# Shaping a minibinder against a LanC family protein

The target is a lanthionine synthetase LanC family protein from Streptomyces phaeochromogenes, possibly a single domain of it.

Target sequence: MITGAPDDAETLAVGALEWLLKAARDVDDGLTWPNTLADDEFNPTLYNGTSGVLPALLDAWRYFADDRYADAALRGARSVADALDDWEDSGLYTGVAGMAVALQGVHRVLGDTAAGASAERALDVLRSRYDGAGWND

Starting design, a 94-residue minibinder: GPEERERARESFLRLAELAKEELGSERIARALRRFADVIADEDSSDEEIVRALREVVDAIRRAADDDEVPLPAAAQLDATVVLRFFRLYQEARS

Predicted complex (target, then binder):
């Protein structure tokens, strides 16, 4: 049995989330988590950027019921959605597929219809890039 | 049960691999591997588990402070590790 562990683990979780929120930057009416080593460009992707932050914020909102996490997730979804049409990579970790996963999560957890529509748009982008590796007649 | 402990161990080992391969941080990877072993060991005390988790948090924070990993990536990994443990803890209590 973890004696005092709920409070200690919760304290560590809140501390990590505080640090995460402090790392965010305002862009227009959204939030982004850019990779400072990459350059001045924000990174919308799952692995090193905003799309990867969204699932953590959604989990935090579910566990703590603190609207700061939901608000940040919604604003992060806007910056991710804004990047969809111009983002060339299609992969899960560094591309549009991962952005679609994050947007779908925001839609499912928070009921945000704009994020749902953006996730569908991301899937359409991926489908348009598929070159038909086989002739499936 | 032992199956849940092994599943948790594997989950944190995957994060250790990400820290090494994607972030280039052996210090974070080592802390995560140690934490995975501690959480899988049924003889670990609560204090040992929390201490190992704090060591992961400290390793992540120091890696960012030393510019070993980007700050946003470190903050994201920190949140992921701690929230994943918090979820496992809540499930074990129910």
């Amino acid at each position: 049995m973890i004696t005092g562990a709920p409070d200690d683990a919760e304290t560590l979780a809140v501390g990590a989330l505080e640090w995460l929120l402090k790392a965010a930057r305002d862009v227009d009416d959204g939030l982004t988590w850019p990779n400072t080593l990459a350059d001045d460009e924000f990174n919308p992707t799952l692995y090193n950027g905003t799309s990867g932050v969204l699932p953590a914020l959604l989990d935090a909102w579910r566990y703590f019921a603190d609207d700061r996490y939901a608000d940040a997730a919604l604003r992060g979804a806007r910056s991710v959605a804004d990047a969809l049409d111009d983002w060339e990579d299609s992969g899960l970790y560094t591309g549009v597929a991962g952005m679609a996963v994050a947007l779908q999560g925001v839609h499912r957890v928070l009921g945000d219809t704009a994020a749902g529509a953006s996730a569908e748009r991301a899937l359409d982008v991926l489908r348009s890039r598929y070159d038909g590796a086989g002739w499936n007649d | 049960g032992p199956e849940e402990r092994e599943r948790a161990r594997e989950s944190f080992l995957r994060l250790a691999e990400l820290a090494k391969e994607e972030l280039g941080s052996e210090r974070i990877a080592r802390a995560l591997r140690r934490f995975a072993d501690v959480i899988a060991d049924e003889d670990s005390s609560d204090e040992e588990i929390v201490r190992a988790l704090r060591e992961v948090v400290d390793a992540i924070r120091r890696a960012a402070d030393d510019d070993e990993v980007p700050l946003p990536a470190a903050a994201q990994l920190d949140a992921t590790v701690v929230l994943r443990f918090f979820r496992l803890y809540q499930e074990a209590r129910s």

The binder rests mainly on its third and fourth helices. These cover the target helix bearing Ala9, Leu12 and Trp19, and the fourth also reaches a second target helix, around Ala56, Asp59 and Tyr63, and the loop containing Trp33. All structures and effects on binding are computed, and none has been tested by experiment.

Each design mutates the template, meaning the best binder so far. Mutated positions always belong to the binder.

## Design 1

Aspartate in place of Pro72, with glycine in place of Ala75, probably leaves the binder holding the target less tightly. In the template, Pro72 lies against target Trp33 and Pro34, and Ala75 against target Trp19. The variant has no reliably modelled pose, so its contacts cannot be read. Charge beside nonpolar rings and a helix-loosening glycine are both plausible liabilities.

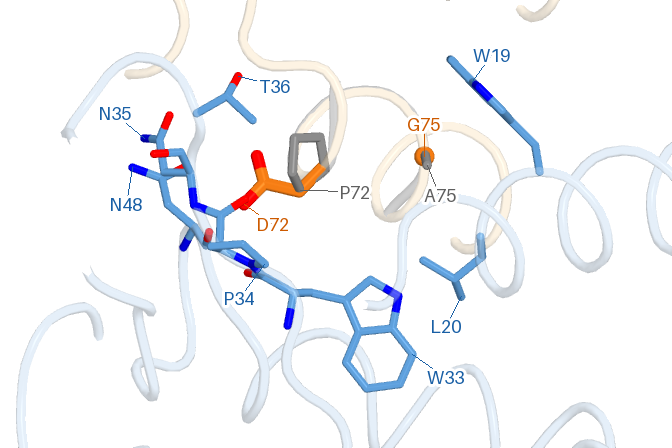
Asp72 and Gly75, laid onto the template's pose near target Trp19, Trp33 and Pro34, with old side chains gray, new ones orange and target residues blue. Each close-up shows one of several predicted models, with close polar atoms joined by dashes; the text goes by what most predictions agree on, which may be fewer bonds.

## Design 2

Leucine in place of Phe86 is predicted to strengthen binding. In helix 4, leucine keeps the contacts with target Ala9, Glu10 and Tyr63 but gives up target Phe64, and binder Arg54 loses its salt bridge to target Asp8. The smaller side chain may fit more comfortably between the target helices. This design becomes the template.

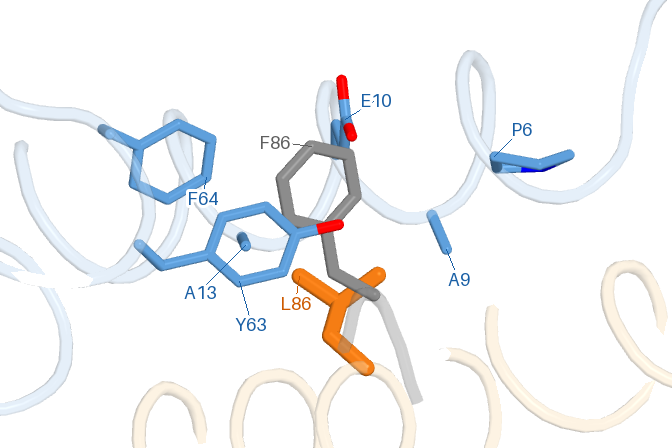
Leucine in place of Phe86, near target Ala9, Glu10, Tyr63 and Phe64.

## Design 3

The variant with tyrosine in place of Arg54 and phenylalanine in place of Leu86 is a far weaker predicted binder than the template. Arg54, in helix 3, had rested on target Leu12; now no dependable pose emerges. Since the starting design docks with Phe86, suspicion falls mainly on Tyr54.

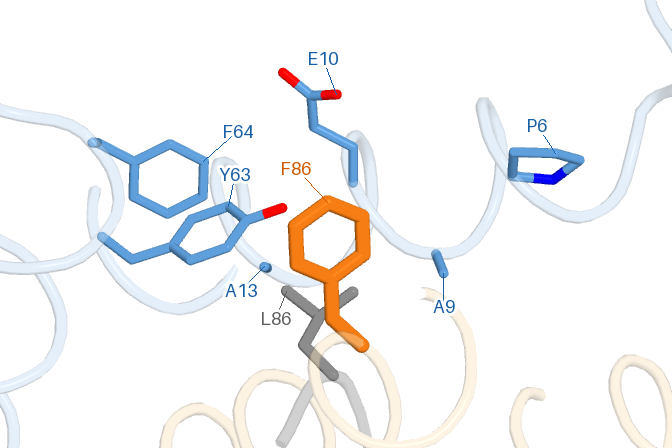
Phenylalanine in place of Leu86, near target Ala9, Tyr63 and Phe64.

## Design 4

For valine in place of Ala79 and arginine in place of Tyr89, the computed effect on binding is favorable. Alanine scarcely reached the target, whereas valine meets target Leu17 and Ala56, apparently filling a nonpolar gap. Position 89 trades contact with target Pro6 for a salt bridge to target Asp7. Either could supply the gain, and both enter the template.

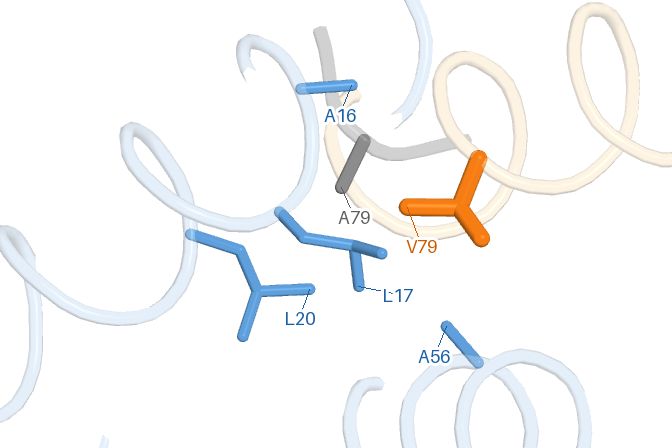
Valine in place of Ala79, near target Ala16, Leu17, Leu20 and Ala56.

## Design 5

With tryptophan in place of Leu86, predicted binding is far worse than the template's. Tryptophan retains leucine's partners and adds target Phe64, as phenylalanine did. Both aromatics fare worse than leucine, suggesting limited room here: touching more residues need not mean fitting better.

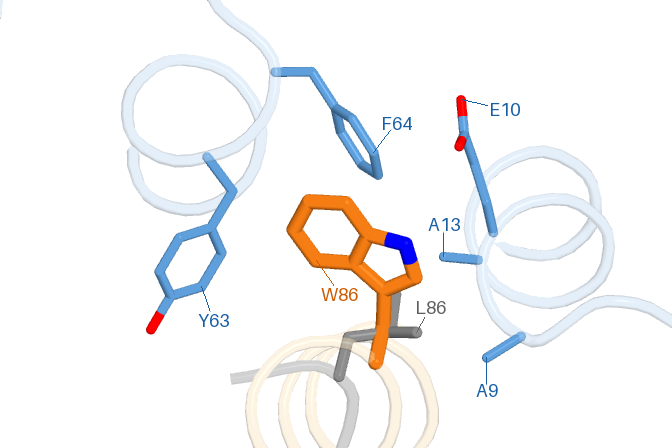
Tryptophan in place of Leu86, near target Ala9, Glu10, Tyr63 and Phe64.

## Design 6

Proline in place of Arg61 and histidine in place of Arg87 draw an unfavorable prediction. Proline still touches target Trp19 but loses arginine's hydrogen bond to the backbone of target Gly15, and it may distort helix 3. Histidine stays against target Tyr63 but loses the salt bridge to target Asp59. The two costs cannot be separated.

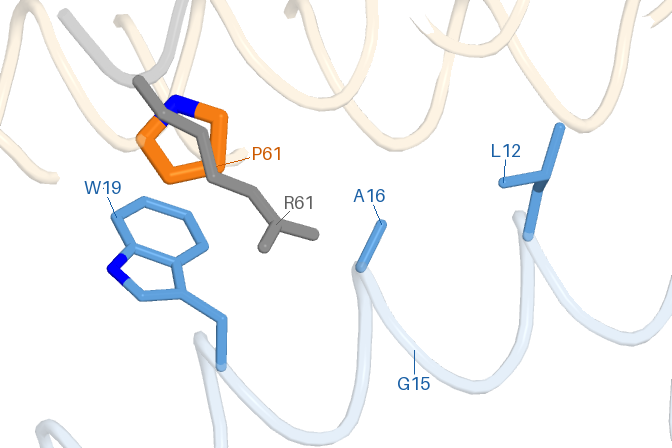
Proline in place of Arg61, near target Gly15 and Trp19.

## Design 7

Glutamine in place of Arg61, with lysine in place of Pro72, probably leaves binding about as tight. Glutamine keeps target Trp19 without the bond to target Gly15. Lysine retains proline's contacts with target Asn48 and Gly49, adds target Trp33 and Val53, and hydrogen-bonds to the target backbone at Asn35 and Tyr47. The mutations may be harmless or may cancel, and the template stands.

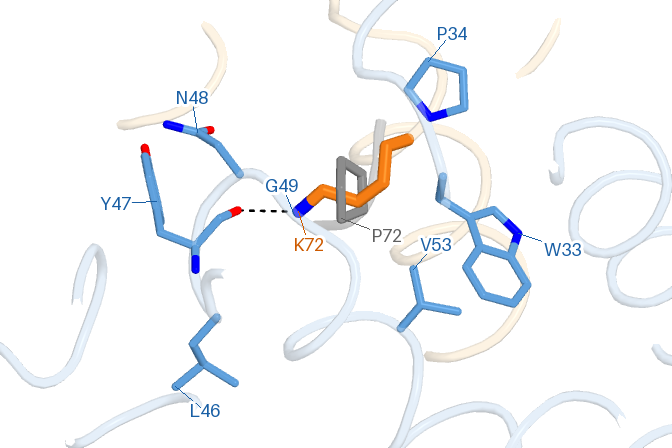
Lysine in place of Pro72, near target Trp33, Tyr47, Asn48 and Val53.

## Design 8

Asparagine in place of Arg61, phenylalanine in place of Leu71 and arginine in place of Ala74 are together expected to weaken binding greatly. Phe71 keeps leucine's contacts and adds target Ala23, while Arg74 presses on target Trp19, which alanine only grazed. Asn61 and binder Ala64 both lose that tryptophan. Added bulk may push helix 3 away, though no single mutation can be blamed.

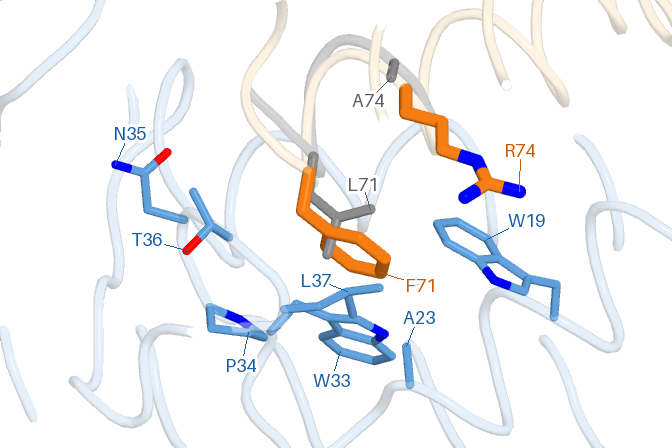
Phenylalanine in place of Leu71 and arginine in place of Ala74, near target Trp19, Ala23 and Leu37.

## Design 9

The variant with glutamate in place of Asp78 is about level with the template in predicted binding. Both acids lie against target Ala16 and Trp19, so the extra methylene seems to be tolerated without adding anything. Asp78 stays.

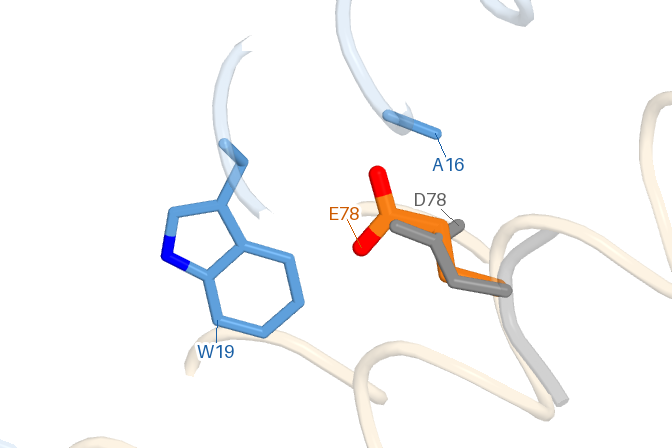
Glutamate in place of Asp78, near target Ala16 and Trp19.

## Design 10

For isoleucine in place of Ala64 and tyrosine in place of Val79, the modelled effect is unfavorable. Isoleucine keeps target Trp19 and adds target Leu37. Tyrosine keeps target Leu17 but trades Ala56 for Asp59 and Ala60, while binder Leu83 loses target Ala60. The ring may crowd its neighbor, although Ile64 could also contribute.

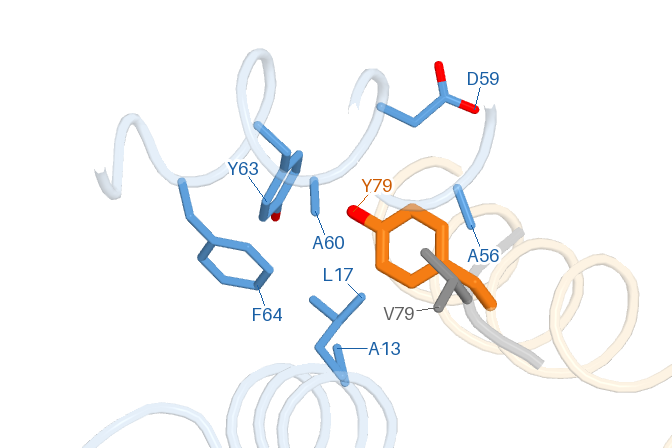
Tyrosine in place of Val79, near target Leu17, Ala56, Asp59 and Ala60.

## Design 11

With glutamine in place of both Leu83 and Arg87, computed binding is worse. Leu83 had contacted target Asp59, Ala60, Tyr63 and Phe64; glutamine misses both aromatic rings. Gln87 makes no lasting contact, forfeiting the salt bridge to target Asp59. Lost nonpolar packing and lost charge pairing may both matter.

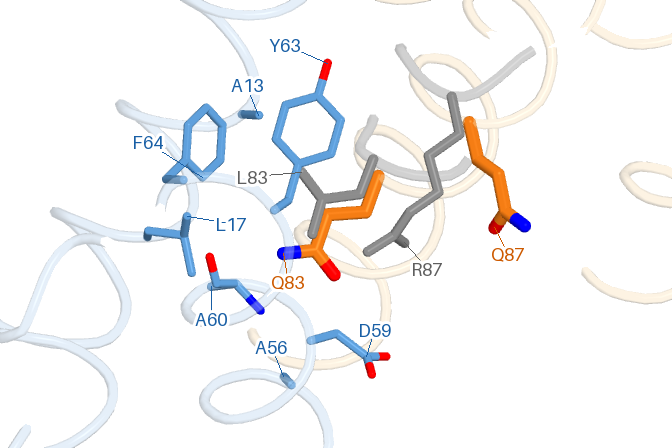
Glutamine in place of Leu83 and Arg87, near target Asp59, Tyr63 and Phe64.

## Design 12

Alanine in place of Leu83 draws a strongly unfavorable prediction. The methyl group holds none of leucine's contacts with the target helix from Asp59 to Phe64. Because this mutation stands alone, it directly supports Leu83 as an anchor.

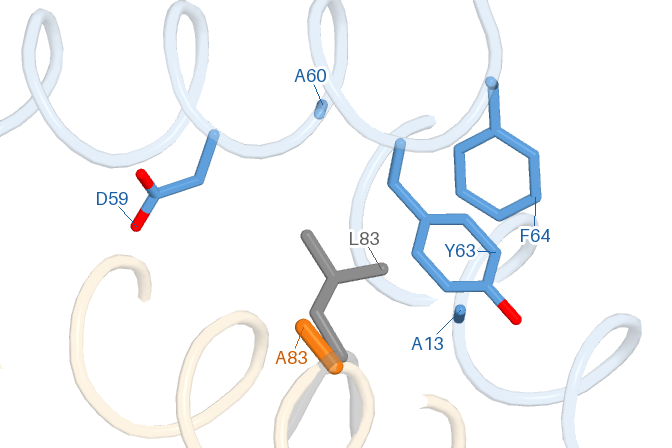
Alanine in place of Leu83, near target Ala60, Tyr63 and Phe64.

## Design 13

Glutamine in place of Arg54, with tyrosine in place of Leu83, probably leaves binding far weaker. Glutamine still rests on target Leu12. Tyrosine keeps target Ala60, Tyr63 and Phe64, loses Asp59 and reaches across to Ala13 and Leu17. The contacts do not explain the drop; an oversized ring or the lost charge at position 54 might.

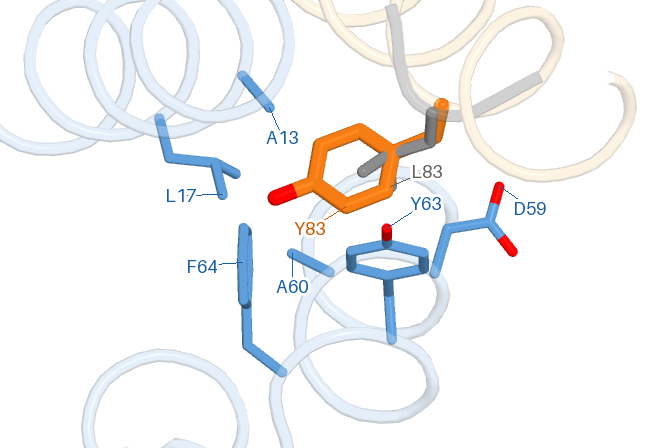
Tyrosine in place of Leu83, near target Ala13, Leu17, Tyr63 and Phe64.

## Design 14

Serine in place of Arg54, aspartate in place of Pro72 and phenylalanine in place of Arg89 are predicted to weaken binding sharply. Serine hardly reaches target Leu12. Aspartate hydrogen-bonds to the target backbone at Pro34 and Gly49, and phenylalanine exchanges the salt bridge with target Asp7 for packing on target Ile2, Thr3 and Pro6. All three mutations make the binder more negative, which may suit this acidic target poorly.

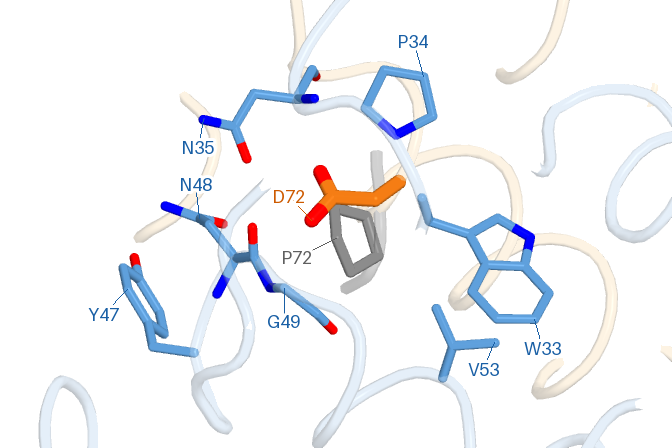
Aspartate in place of Pro72, near target Pro34, Asn48 and Gly49.

## Design 15

The variant with tyrosine in place of Leu18, tyrosine in place of Phe85 and arginine in place of Gln90 is a stronger predicted binder. Position 18, in helix 1, has no steady target contact before or after, and position 85 stays on target Ala9. Arg90 lies against and hydrogen-bonds to target Tyr63, which glutamine only brushed. That is the most visible explanation, though it is not tested alone. All three join the template.

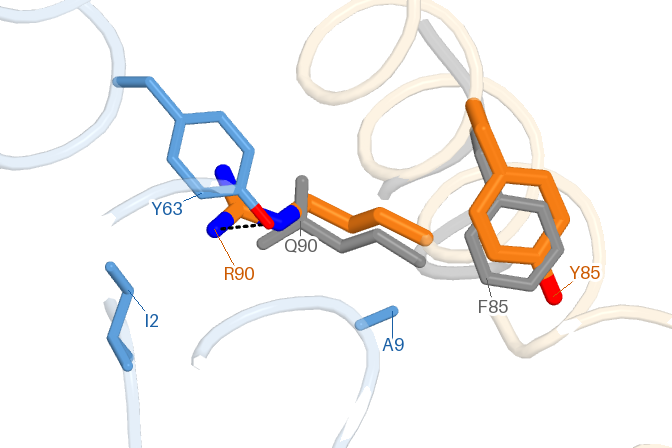
Tyrosine in place of Phe85 and arginine in place of Gln90, near target Ala9 and Tyr63.

## Design 16

For methionine in place of Ala75, the computed effect is favorable. This helix 4 position already touched target Trp19 and Leu20, and methionine extends to target Ala23 and Trp33. Its flexible, nonpolar chain seems to fill space that alanine left empty, outweighing small losses such as binder Arg61's bond to target Gly15. Met75 is carried forward.

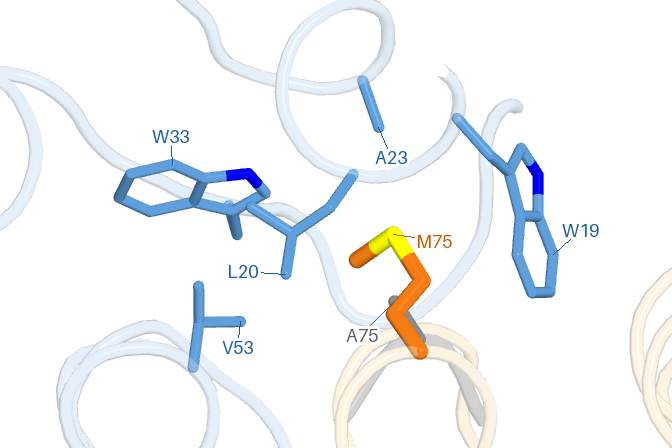
Methionine in place of Ala75, near target Trp19, Leu20, Ala23 and Trp33.

## Design 17

With alanine in place of Val82, predicted binding is roughly equivalent. Alanine keeps target Ala13 and releases target Leu12, suggesting that this contact is dispensable. The template retains valine.

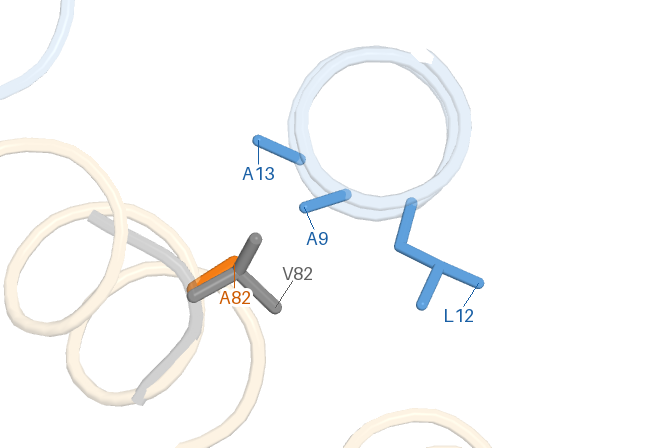
Alanine in place of Val82, near target Leu12 and Ala13.

## Design 18

Valine in place of Pro70, alanine in place of Gln76 and arginine in place of Thr80 draw a neutral prediction. Val70, in a binder loop, settles against target Asn48, which proline only skimmed. Ala76 loses the hydrogen bond to the backbone of target Gly52, and position 80 stays clear of the target. Small gains and losses may balance, and none of the mutations is kept.

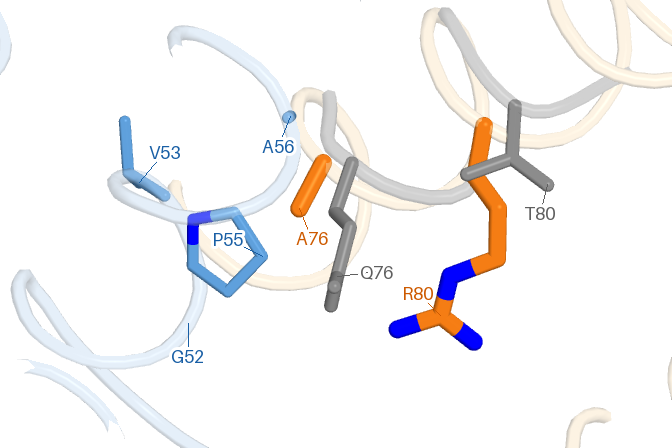
Alanine in place of Gln76 and arginine in place of Thr80, near target Gly52 and Ala56.

## Design 19

Asparagine in place of Leu71, arginine in place of Thr80 and alanine in place of Val82 probably leave binding much weaker. Leu71 had nestled against target Trp19, Thr36 and Leu37, with a backbone hydrogen bond to target Asn35. Asparagine makes only glancing contact, and the binder shifts, bringing Arg80 onto target Ala56 and Ala82 onto target Ala9. Those two mutations each appeared in neutral designs, so losing the nonpolar Leu71 is the likeliest cause.

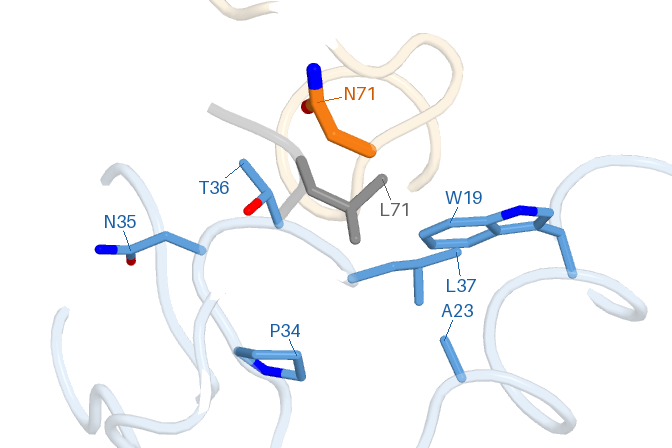
Asparagine in place of Leu71, near target Trp19, Asn35, Thr36 and Leu37.

## What this target wants from a binder

The best is Design 16, which carries Tyr18, Met75, Val79, Tyr85, Leu86, Arg89 and Arg90. It is predicted to bind far better than the starting design, through a confidently modelled interface.

Final sequence: GPEERERARESFLRLAEYAKEELGSERIARALRRFADVIADEDSSDEEIVRALREVVDAIRRAADDDEVPLPAAMQLDVTVVLRYLRLRREARS

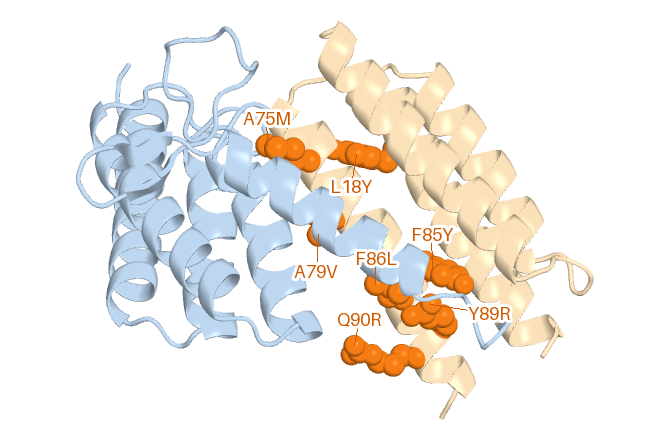
The final complex, with the target pale blue, the binder pale orange and side chains that differ from the start as orange spheres.

The predictions favor a well-fitted nonpolar stripe along binder helix 4. Leu71 and Met75 cover target Trp19 and its surroundings, helped by Ile60, Arg61 and Ala64 from binder helix 3. Val79 sits between target Leu17 and Ala56, while Leu83 and Leu86 meet the surface around target Tyr63. Single mutations give the firmest support to positions 75, 83 and 86.

Around this stripe, the models favor arginines, though the evidence comes from combined mutations. In the best design, binder Arg54 pairs with target Asp8, Arg87 with target Asp59 and Arg89 with target Glu10, while Arg90 hydrogen-bonds to target Tyr63. Binder positions 78 and 82 tolerate modest changes.

The predictions argue against aromatics at binder position 86 and alanine at 83. Less certainly, they disfavor tyrosine at 79 or 83, polar residues at 71 or 83, aspartate at 72, proline at 61, and replacing Arg54 or Arg87.